Interface edits in an antibody Fv against a Tevenvirinae phage protein

Target sequence: MTDITKQELVWITPIEYADRYIVSAANRYFKADGSELIIPCVRHYSREHHHIIDLLLESGQIQSKMAYDLNQGFIDQYSNYWTRKEALIIATNANQIGRHRPKTWPEDELFSEDLY

Starting Fv: VH: EVQLQESGPSLVKPSQTLSLTCSVTGDSVRSNFWSWIRKFPGNKLEYMGYIDSEGDTYYHPSLKSRISITRDTSKNQYYLQLNSVTTEDTATYYCASGDLDVWGAGTTVTVSS VL: DIVLTQSPATLSVTPGDSVSLSCRASQSIYNALHWYQQKSHESPRLLIKYVNELASGIPSRFSGSGSGTDFTLSINSVETEDFGMYFCQQDRDDPLTFGGGTKLEIK

In silico complex, binder last:
Amino acid sequence: MTDITKQELVWITPIEYADRYIVSAANRYFKADGSELIIPCVRHYSREHHHIIDLLLESGQIQSKMAYDLNQGFIDQYSNYWTRKEALIIATNANQIGRHRPKTWPEDELFSEDLY
Amino acid sequence: EVQLQESGPSLVKPSQTLSLTCSVTGDSVRSNFWSWIRKFPGNKLEYMGYIDSEGDTYYHPSLKSRISITRDTSKNQYYLQLNSVTTEDTATYYCASGDLDVWGAGTTVTVSS
Amino acid sequence: DIVLTQSPATLSVTPGDSVSLSCRASQSIYNALHWYQQKSHESPRLLIKYVNELASGIPSRFSGSGSGTDFTLSINSVETEDFGMYFCQQDRDDPLTFGGGTKLEIK
């Protein structure tokens, strides 16, 4: 994963960030047909999230319980999924960073602790 | 280029605690989740557990009473502790990325008096 | 636990032969089956993820097939660097488990 500055992240992501804000952490899973299933969570892989994933596995709705790397992300108020790096740009533009505590390390990725 | 390297003692006495360190370079230990796996004599692999990007853990049920996985983000390291070891814990221990794509070189730990 | 049974335990071949390695799950794991290679004195290396997706840098002579409970790793025209241990692994359900392995050795 390349080291990306805040300005480089804005360049890579063409979507207008001024109209968005991050509302929740979320994991991205895949159904048998290859389509996405985005599951909001308080923290990535929290206890409550595990219970939901267990039910989805048992019903065959998702193929694996694991959401690796870029599949641990966030959702905005329009329910769009964003990676940690993309979500940081959105949250920064919406003034969501630093309100309750300093930005946590690393500086170029969003973590749920950065928000709540 | 993500790289992982295990370190720790190669010999541990029964009933003691096995403590291993995984040093991560090329990625932030906080940006992903990270696993411990071991390979027993006879080539049996066992997934031991992980620590996620939030610092929360999952442990194999058979190990839950005596395993602990922790991390130190300032050192970019994560750790395995396995309490009350027996000779059946003799194995090669690996750290790996959460998707089991990148593995450390492994460290052989013998539990013997 | 989901048990992955690999067969045969040992497969002796001559370079140039084509081979198939079997992995059978004790219950359906859909497509959550991955294959690893481990050569002597090396760590495991991911070969194939999700049954049939070659990992980065893996030669096209490796391929995978199967679904549900029966999975196959195929090596078309074995090369000398292919000898070693092969493991299947599932991440459908907790705990994550590995198969017992197949040793591919020179005849």

The site is mostly loops, with some helix. The heavy chain faces target Arg43 and His44 and the stretch from Thr104 to Glu113, the light chain faces Leu57 through Lys65, and both meet Met66 and Tyr68. Numbering runs sequentially along each chain, without an antibody scheme. Residues marked heavy or light are the binder's, and all others are the target's.

All structures and outcomes here come from comparing computed models, and none is measured. Each round is judged against the baseline, the best design up to that point.

Round 1 makes light L96F in CDR-L3, and the variant is predicted to bind about as well as the baseline. Light Leu96 only grazes Met66, while the larger phenylalanine rests against Lys65 and Met66. The heavy Gly98 backbone also gains a hydrogen bond to Tyr68, and light Tyr50 meets Gln63. The added contact brings no clear benefit, so leucine stays.

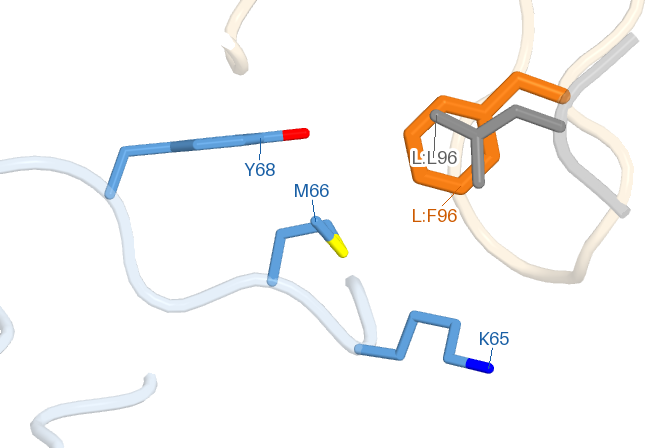
Light L96F beside target Lys65, Met66 and Tyr68, with the old side chain gray, the new one orange and target residues blue. The close-ups each come from a single predicted structure, whose polar contacts are dashed; the description keeps to bonds found in a majority of the models.

Round 2, heavy R30S in CDR-H1, underperforms by a wide margin in silico. Heavy Arg30 hydrogen-bonds to Thr104 and the Trp105 backbone, lies against Phe111 and forms a salt bridge with Glu113. Serine has neither the reach nor the charge for this, and the complex can no longer be modelled reliably. The edit is dropped.

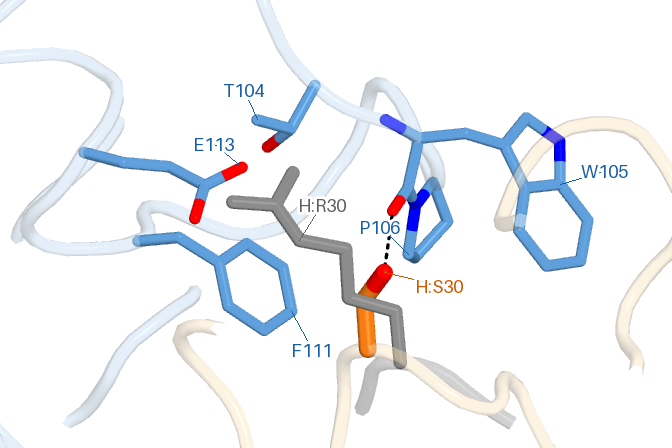
Heavy R30S near target Thr104, Trp105, Phe111 and Glu113.

In round 3, heavy R30Y is predicted to bind much worse and is set aside. Tyrosine offers bulk and a hydroxyl, but no trustworthy binding arrangement emerges. A rigid, neutral ring probably cannot replace arginine's flexible chain and charged, hydrogen-bonding tip.

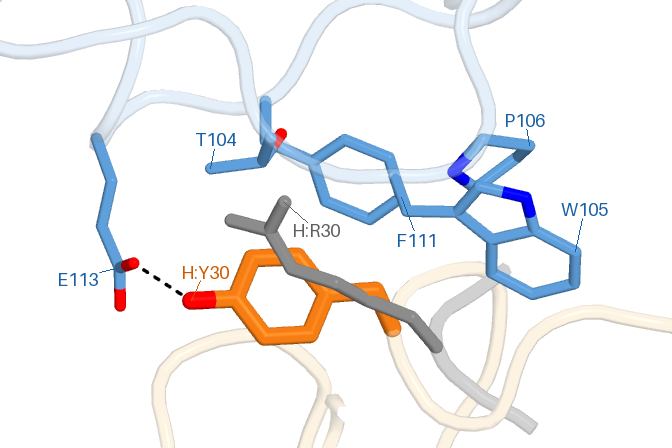
Heavy R30Y with target Thr104, Trp105, Phe111 and Glu113.

Round 4 brings light R92M in CDR-L3, which greatly outperforms the baseline in silico. Light Arg92 lies against Leu57 and hydrogen-bonds to the backbones of Leu57 and Ile62. Methionine gives up those bonds, keeps the Leu57 packing and gains a main-chain hydrogen bond with Lys65. Light Tyr30 now packs against Leu57 and bonds to its backbone, and light Asp93 meets Lys65. A nonpolar side chain likely suits the leucine better and lets its neighbours settle in. This design becomes the baseline.

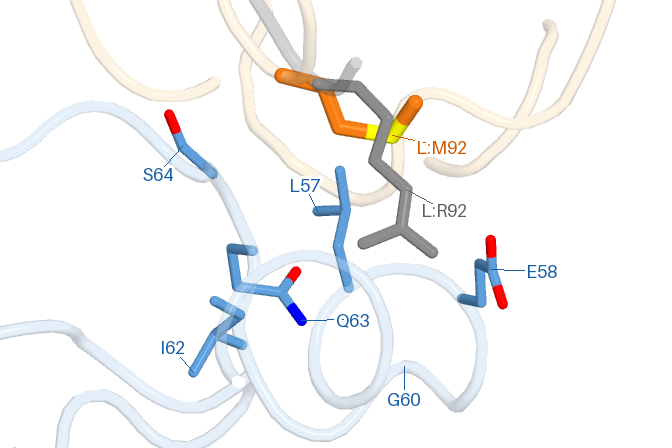
Light R92M among target Leu57, Ile62, Gln63 and Ser64.

With heavy S31K + Y58S, round 5 is predicted to bind better. Heavy Ser31, in CDR-H1, hydrogen-bonds to Glu109, whereas lysine forms salt bridges with Asp69 and Glu109 and lies along Arg84. Position 58, in CDR-H2, makes no lasting contact as tyrosine or serine. Heavy Asn32 gains contacts with Tyr68 and Gln72, heavy Ser53 trades its Gln72 bond for one to the His44 backbone, and light Asp93 leaves Lys65. A positive charge between acidic residues is a plausible cause, but neither edit is tested alone. Both are carried forward.

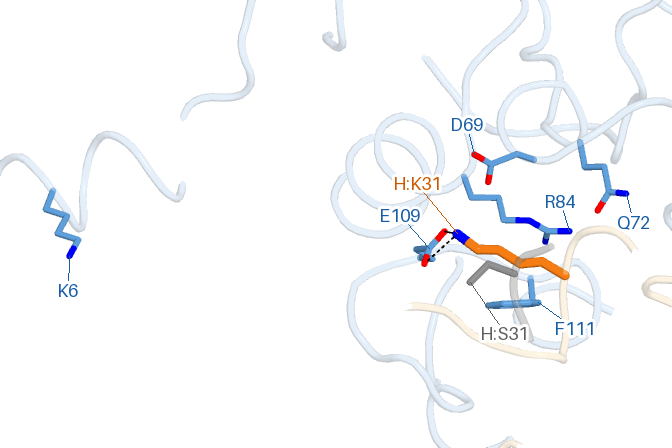
Heavy S31K near target Asp69, Arg84 and Glu109.

Heavy R30N, in round 6, is predicted to bind far worse than the new baseline. Asparagine can donate hydrogen bonds, but it is short and uncharged, and the model finds no dependable placement for the Fv. Polarity alone seems insufficient beside Trp105 and Phe111, and arginine is retained.

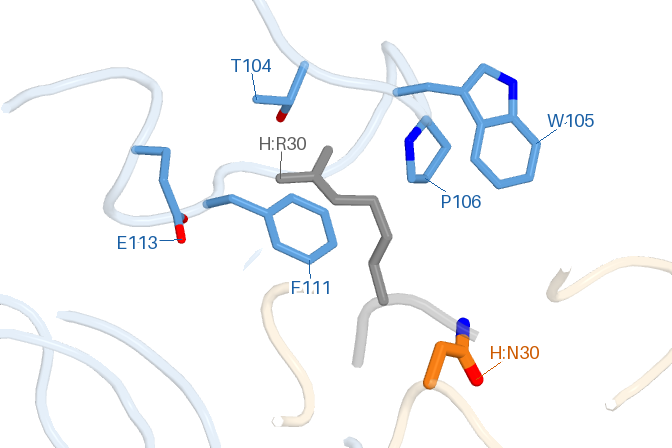
Heavy R30N beside target Thr104, Trp105, Phe111 and Glu113.

Round 7 repeats heavy R30Y on the current baseline, and it again underperforms heavily in silico. The binding geometry is once more uncertain, so the adopted edits, including the lysine next door, do not appear to make up for losing heavy Arg30. The baseline stands.

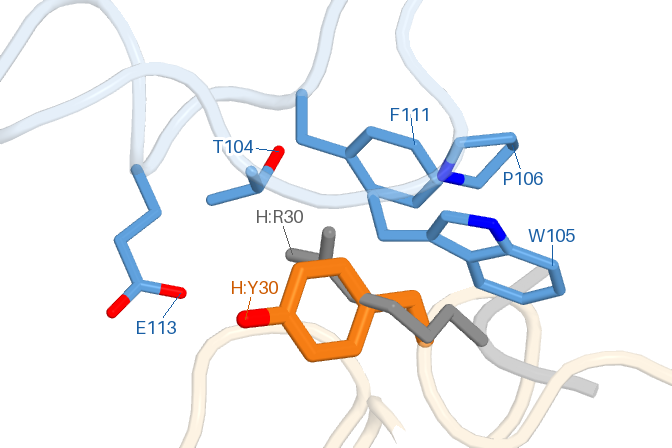
Heavy R30Y facing target Thr104, Trp105, Phe111 and Glu113.

Round 8 pairs heavy Y50N + S53G in CDR-H2 and is predicted to bind much worse. In the baseline, heavy Tyr50 packs against Met66 and heavy Ser53 bonds to the His44 backbone. The variant yields no reliable complex to inspect. Losing the ring, losing the hydroxyl or loosening the loop with glycine could each contribute, and neither edit is kept.

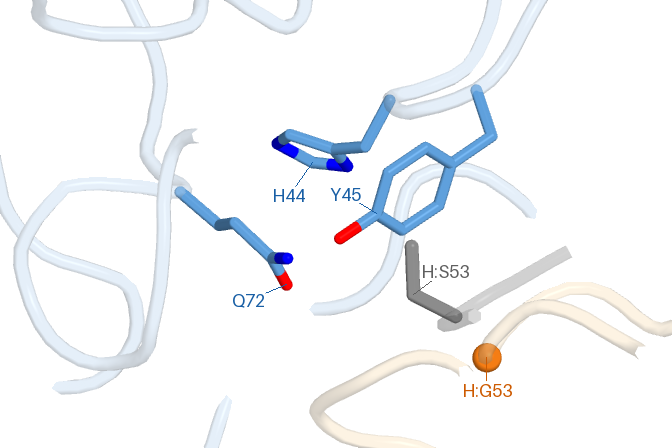
Heavy S53G near target His44, Tyr45 and Gln72.

Round 9 combines heavy S28Y + light D91N and underperforms badly in silico. In CDR-H1, tyrosine keeps the serine's packing on Trp105 and Pro106, reaches Glu109 and bonds to Asp108. In CDR-L3, light Asp91 bonds to Tyr68 and, through its backbone, to Ser64, while asparagine merely brushes Met66. Heavy Tyr50 also loses Met66, and heavy Asn32 loses Gln72. Losses at the centre may outweigh gains at the edge, though this round cannot separate the edits. Both are dropped.

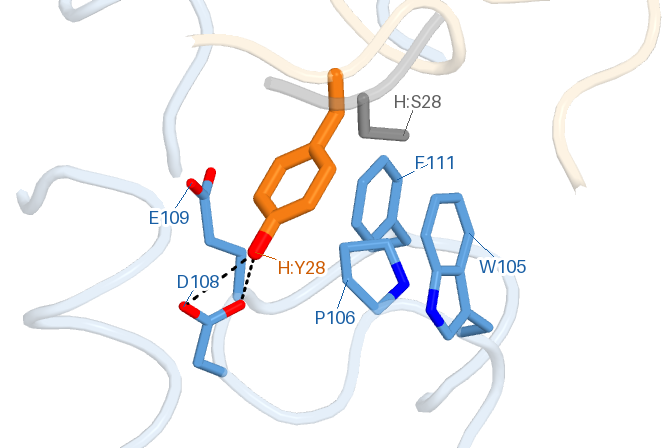
Heavy S28Y with target Trp105, Pro106, Asp108 and Glu109.

For round 10 the edit is heavy R30A, predicted to bind far worse. A methyl group can neither supply arginine's hydrogen bonds nor be expected to reach Phe111, and no credible complex results. Small, polar and aromatic replacements all fare alike, which points to a need for arginine's combination of length, charge and hydrogen bonding.

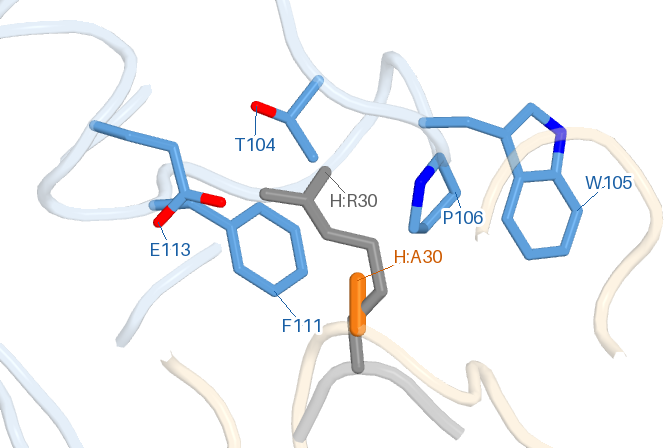
Heavy R30A near target Thr104, Trp105, Phe111 and Glu113.

Round 11 makes heavy D52N in CDR-H2, which strongly underperforms in silico and is not kept. Heavy Asp52 sits only just in contact with Tyr45 and His50, while asparagine, similar in size but neutral, packs against Tyr45. The contacts do not explain so large a drop.

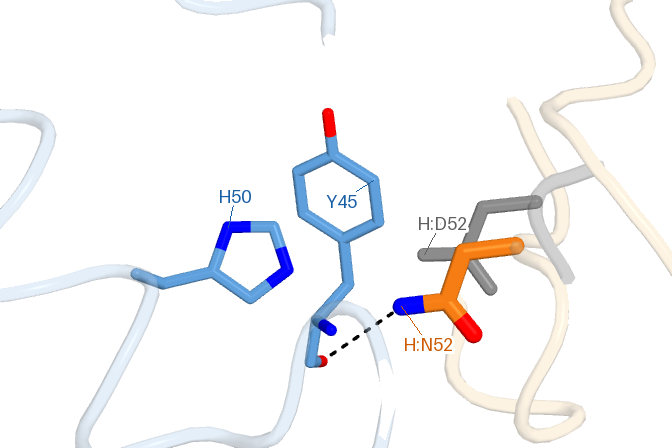
Heavy D52N beside target Tyr45 and His50.

Heavy F33W + Y50H, in round 12, is predicted to bind much worse. Heavy Phe33 in CDR-H1 nestles against Tyr45, Met66 and Tyr68, with heavy Tyr50 also on Met66. The variant cannot be placed with confidence. Tryptophan may crowd this patch, or the smaller, more polar histidine may cover the methionine poorly. Both original rings stay.

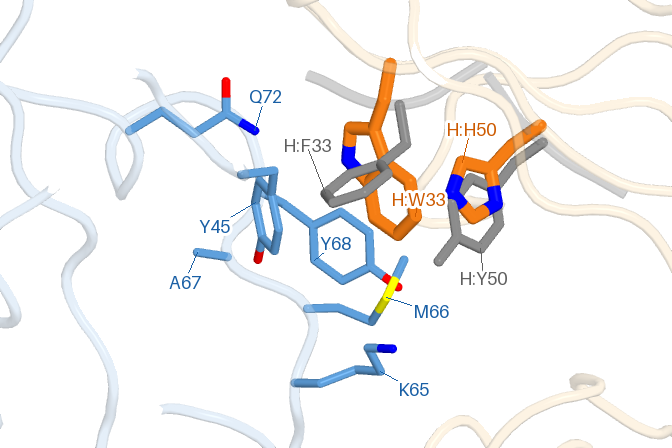
Heavy F33W + Y50H laid onto the earlier design's pose, with target Tyr45, Met66 and Tyr68.

In round 13, heavy D52Y outperforms the baseline in silico. Where aspartate hardly reaches Tyr45 and His50, tyrosine packs against both and hydrogen-bonds to His50. Since asparagine also removes the charge and meets Tyr45, the gain more likely comes from the ring's size and its hold on His50. Heavy Arg30 now packs on Thr104 instead of bonding to it, heavy Asn32 leaves Tyr68, and heavy Glu54 leaves Tyr45. The edit joins the baseline.

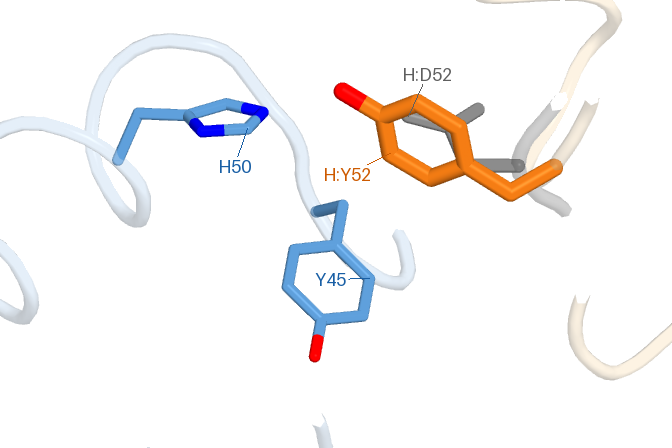
Heavy D52Y beside target Tyr45 and His50.

Round 14 tests light D91N alone, and it is predicted to bind far worse. Asparagine keeps the backbone bond to Ser64 but loses the Tyr68 hydrogen bond and the Met66 packing. Heavy Tyr52 also loses its bond to His50, and light Tyr30 its packing on Leu57. A carboxylate is probably the better acceptor for the Tyr68 hydroxyl, so aspartate stays. This edit could by itself account for the drop in round 9.

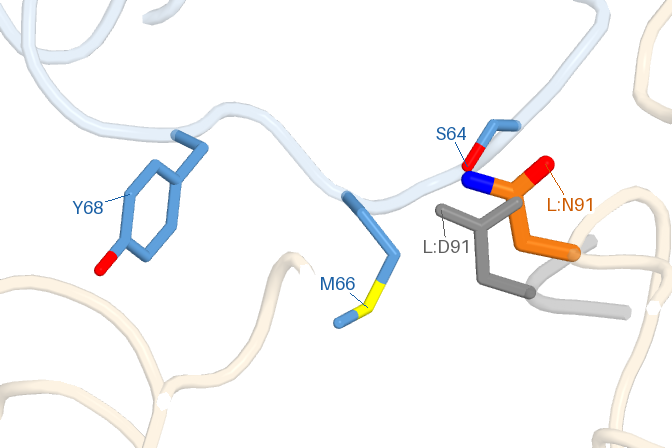
Light D91N with target Ser64, Met66 and Tyr68.

Round 15, light D93P + D94E in CDR-L3, underperforms markedly in silico. Light Asp93 rests on Leu57, and light Asp94 packs against Lys65 in a salt bridge. Proline makes no stable contact, and glutamate, despite keeping the charge, only skims His50. The Fv shifts, with heavy Ser28 leaving Trp105 and heavy Arg30 regaining its Thr104 bond. Proline may reshape the loop, or the longer acid may miss the lysine. Neither edit is adopted.

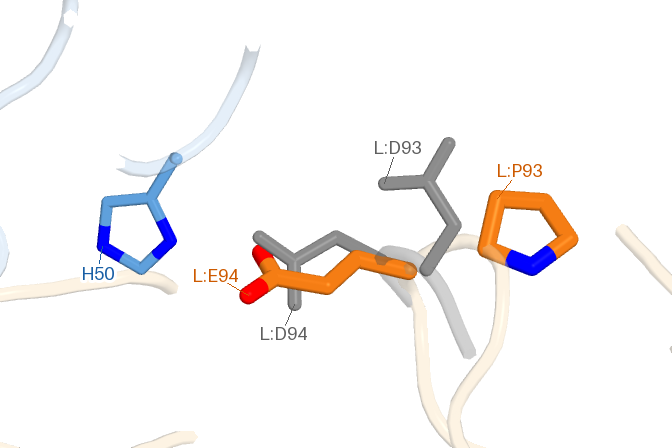
Light D93P + D94E near target His50, with the old binder laid onto the new pose.

The best design overall carries heavy S31K + D52Y + Y58S and light R92M. It is predicted to bind far better than the start, with a confidently modelled interface.

Final Fv: VH: EVQLQESGPSLVKPSQTLSLTCSVTGDSVRKNFWSWIRKFPGNKLEYMGYIYSEGDTSYHPSLKSRISITRDTSKNQYYLQLNSVTTEDTATYYCASGDLDVWGAGTTVTVSS VL: DIVLTQSPATLSVTPGDSVSLSCRASQSIYNALHWYQQKSHESPRLLIKYVNELASGIPSRFSGSGSGTDFTLSINSVETEDFGMYFCQQDMDDPLTFGGGTKLEIK

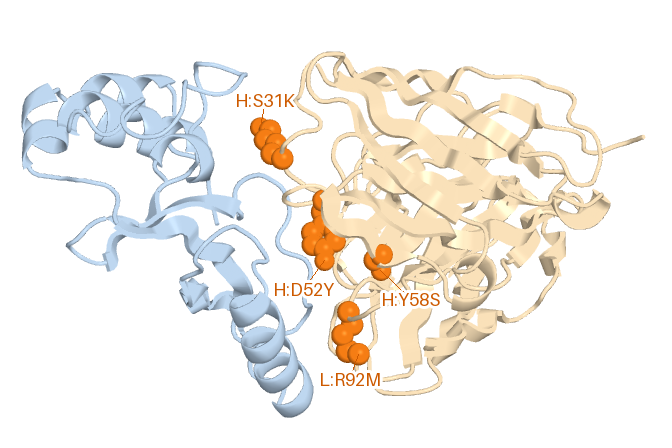
The whole final complex, with the target pale blue, the binder pale orange and side chains that differ from the start as orange spheres.

On the heavy chain, the predictions favor arginine at 30, against Thr104, Trp105 and Phe111, and a tyrosine at 52 that spans Tyr45 and His50. They also support lysine at 31, between Asp69 and Glu109, and keeping heavy Phe33 and Tyr50 over Met66, though that evidence comes from paired edits. On the light chain, they favor aspartate at 91 for Tyr68 and nonpolar methionine at 92 beside Leu57, with a pair of edits also arguing for keeping light Asp93 and Asp94, the latter bridged to Lys65.

The changes to avoid, by these predictions, are shorter or aromatic residues at heavy 30 and seemingly mild swaps of aspartate for asparagine at heavy 52 or light 91. Extra bulk at light 96 offers no computed advantage.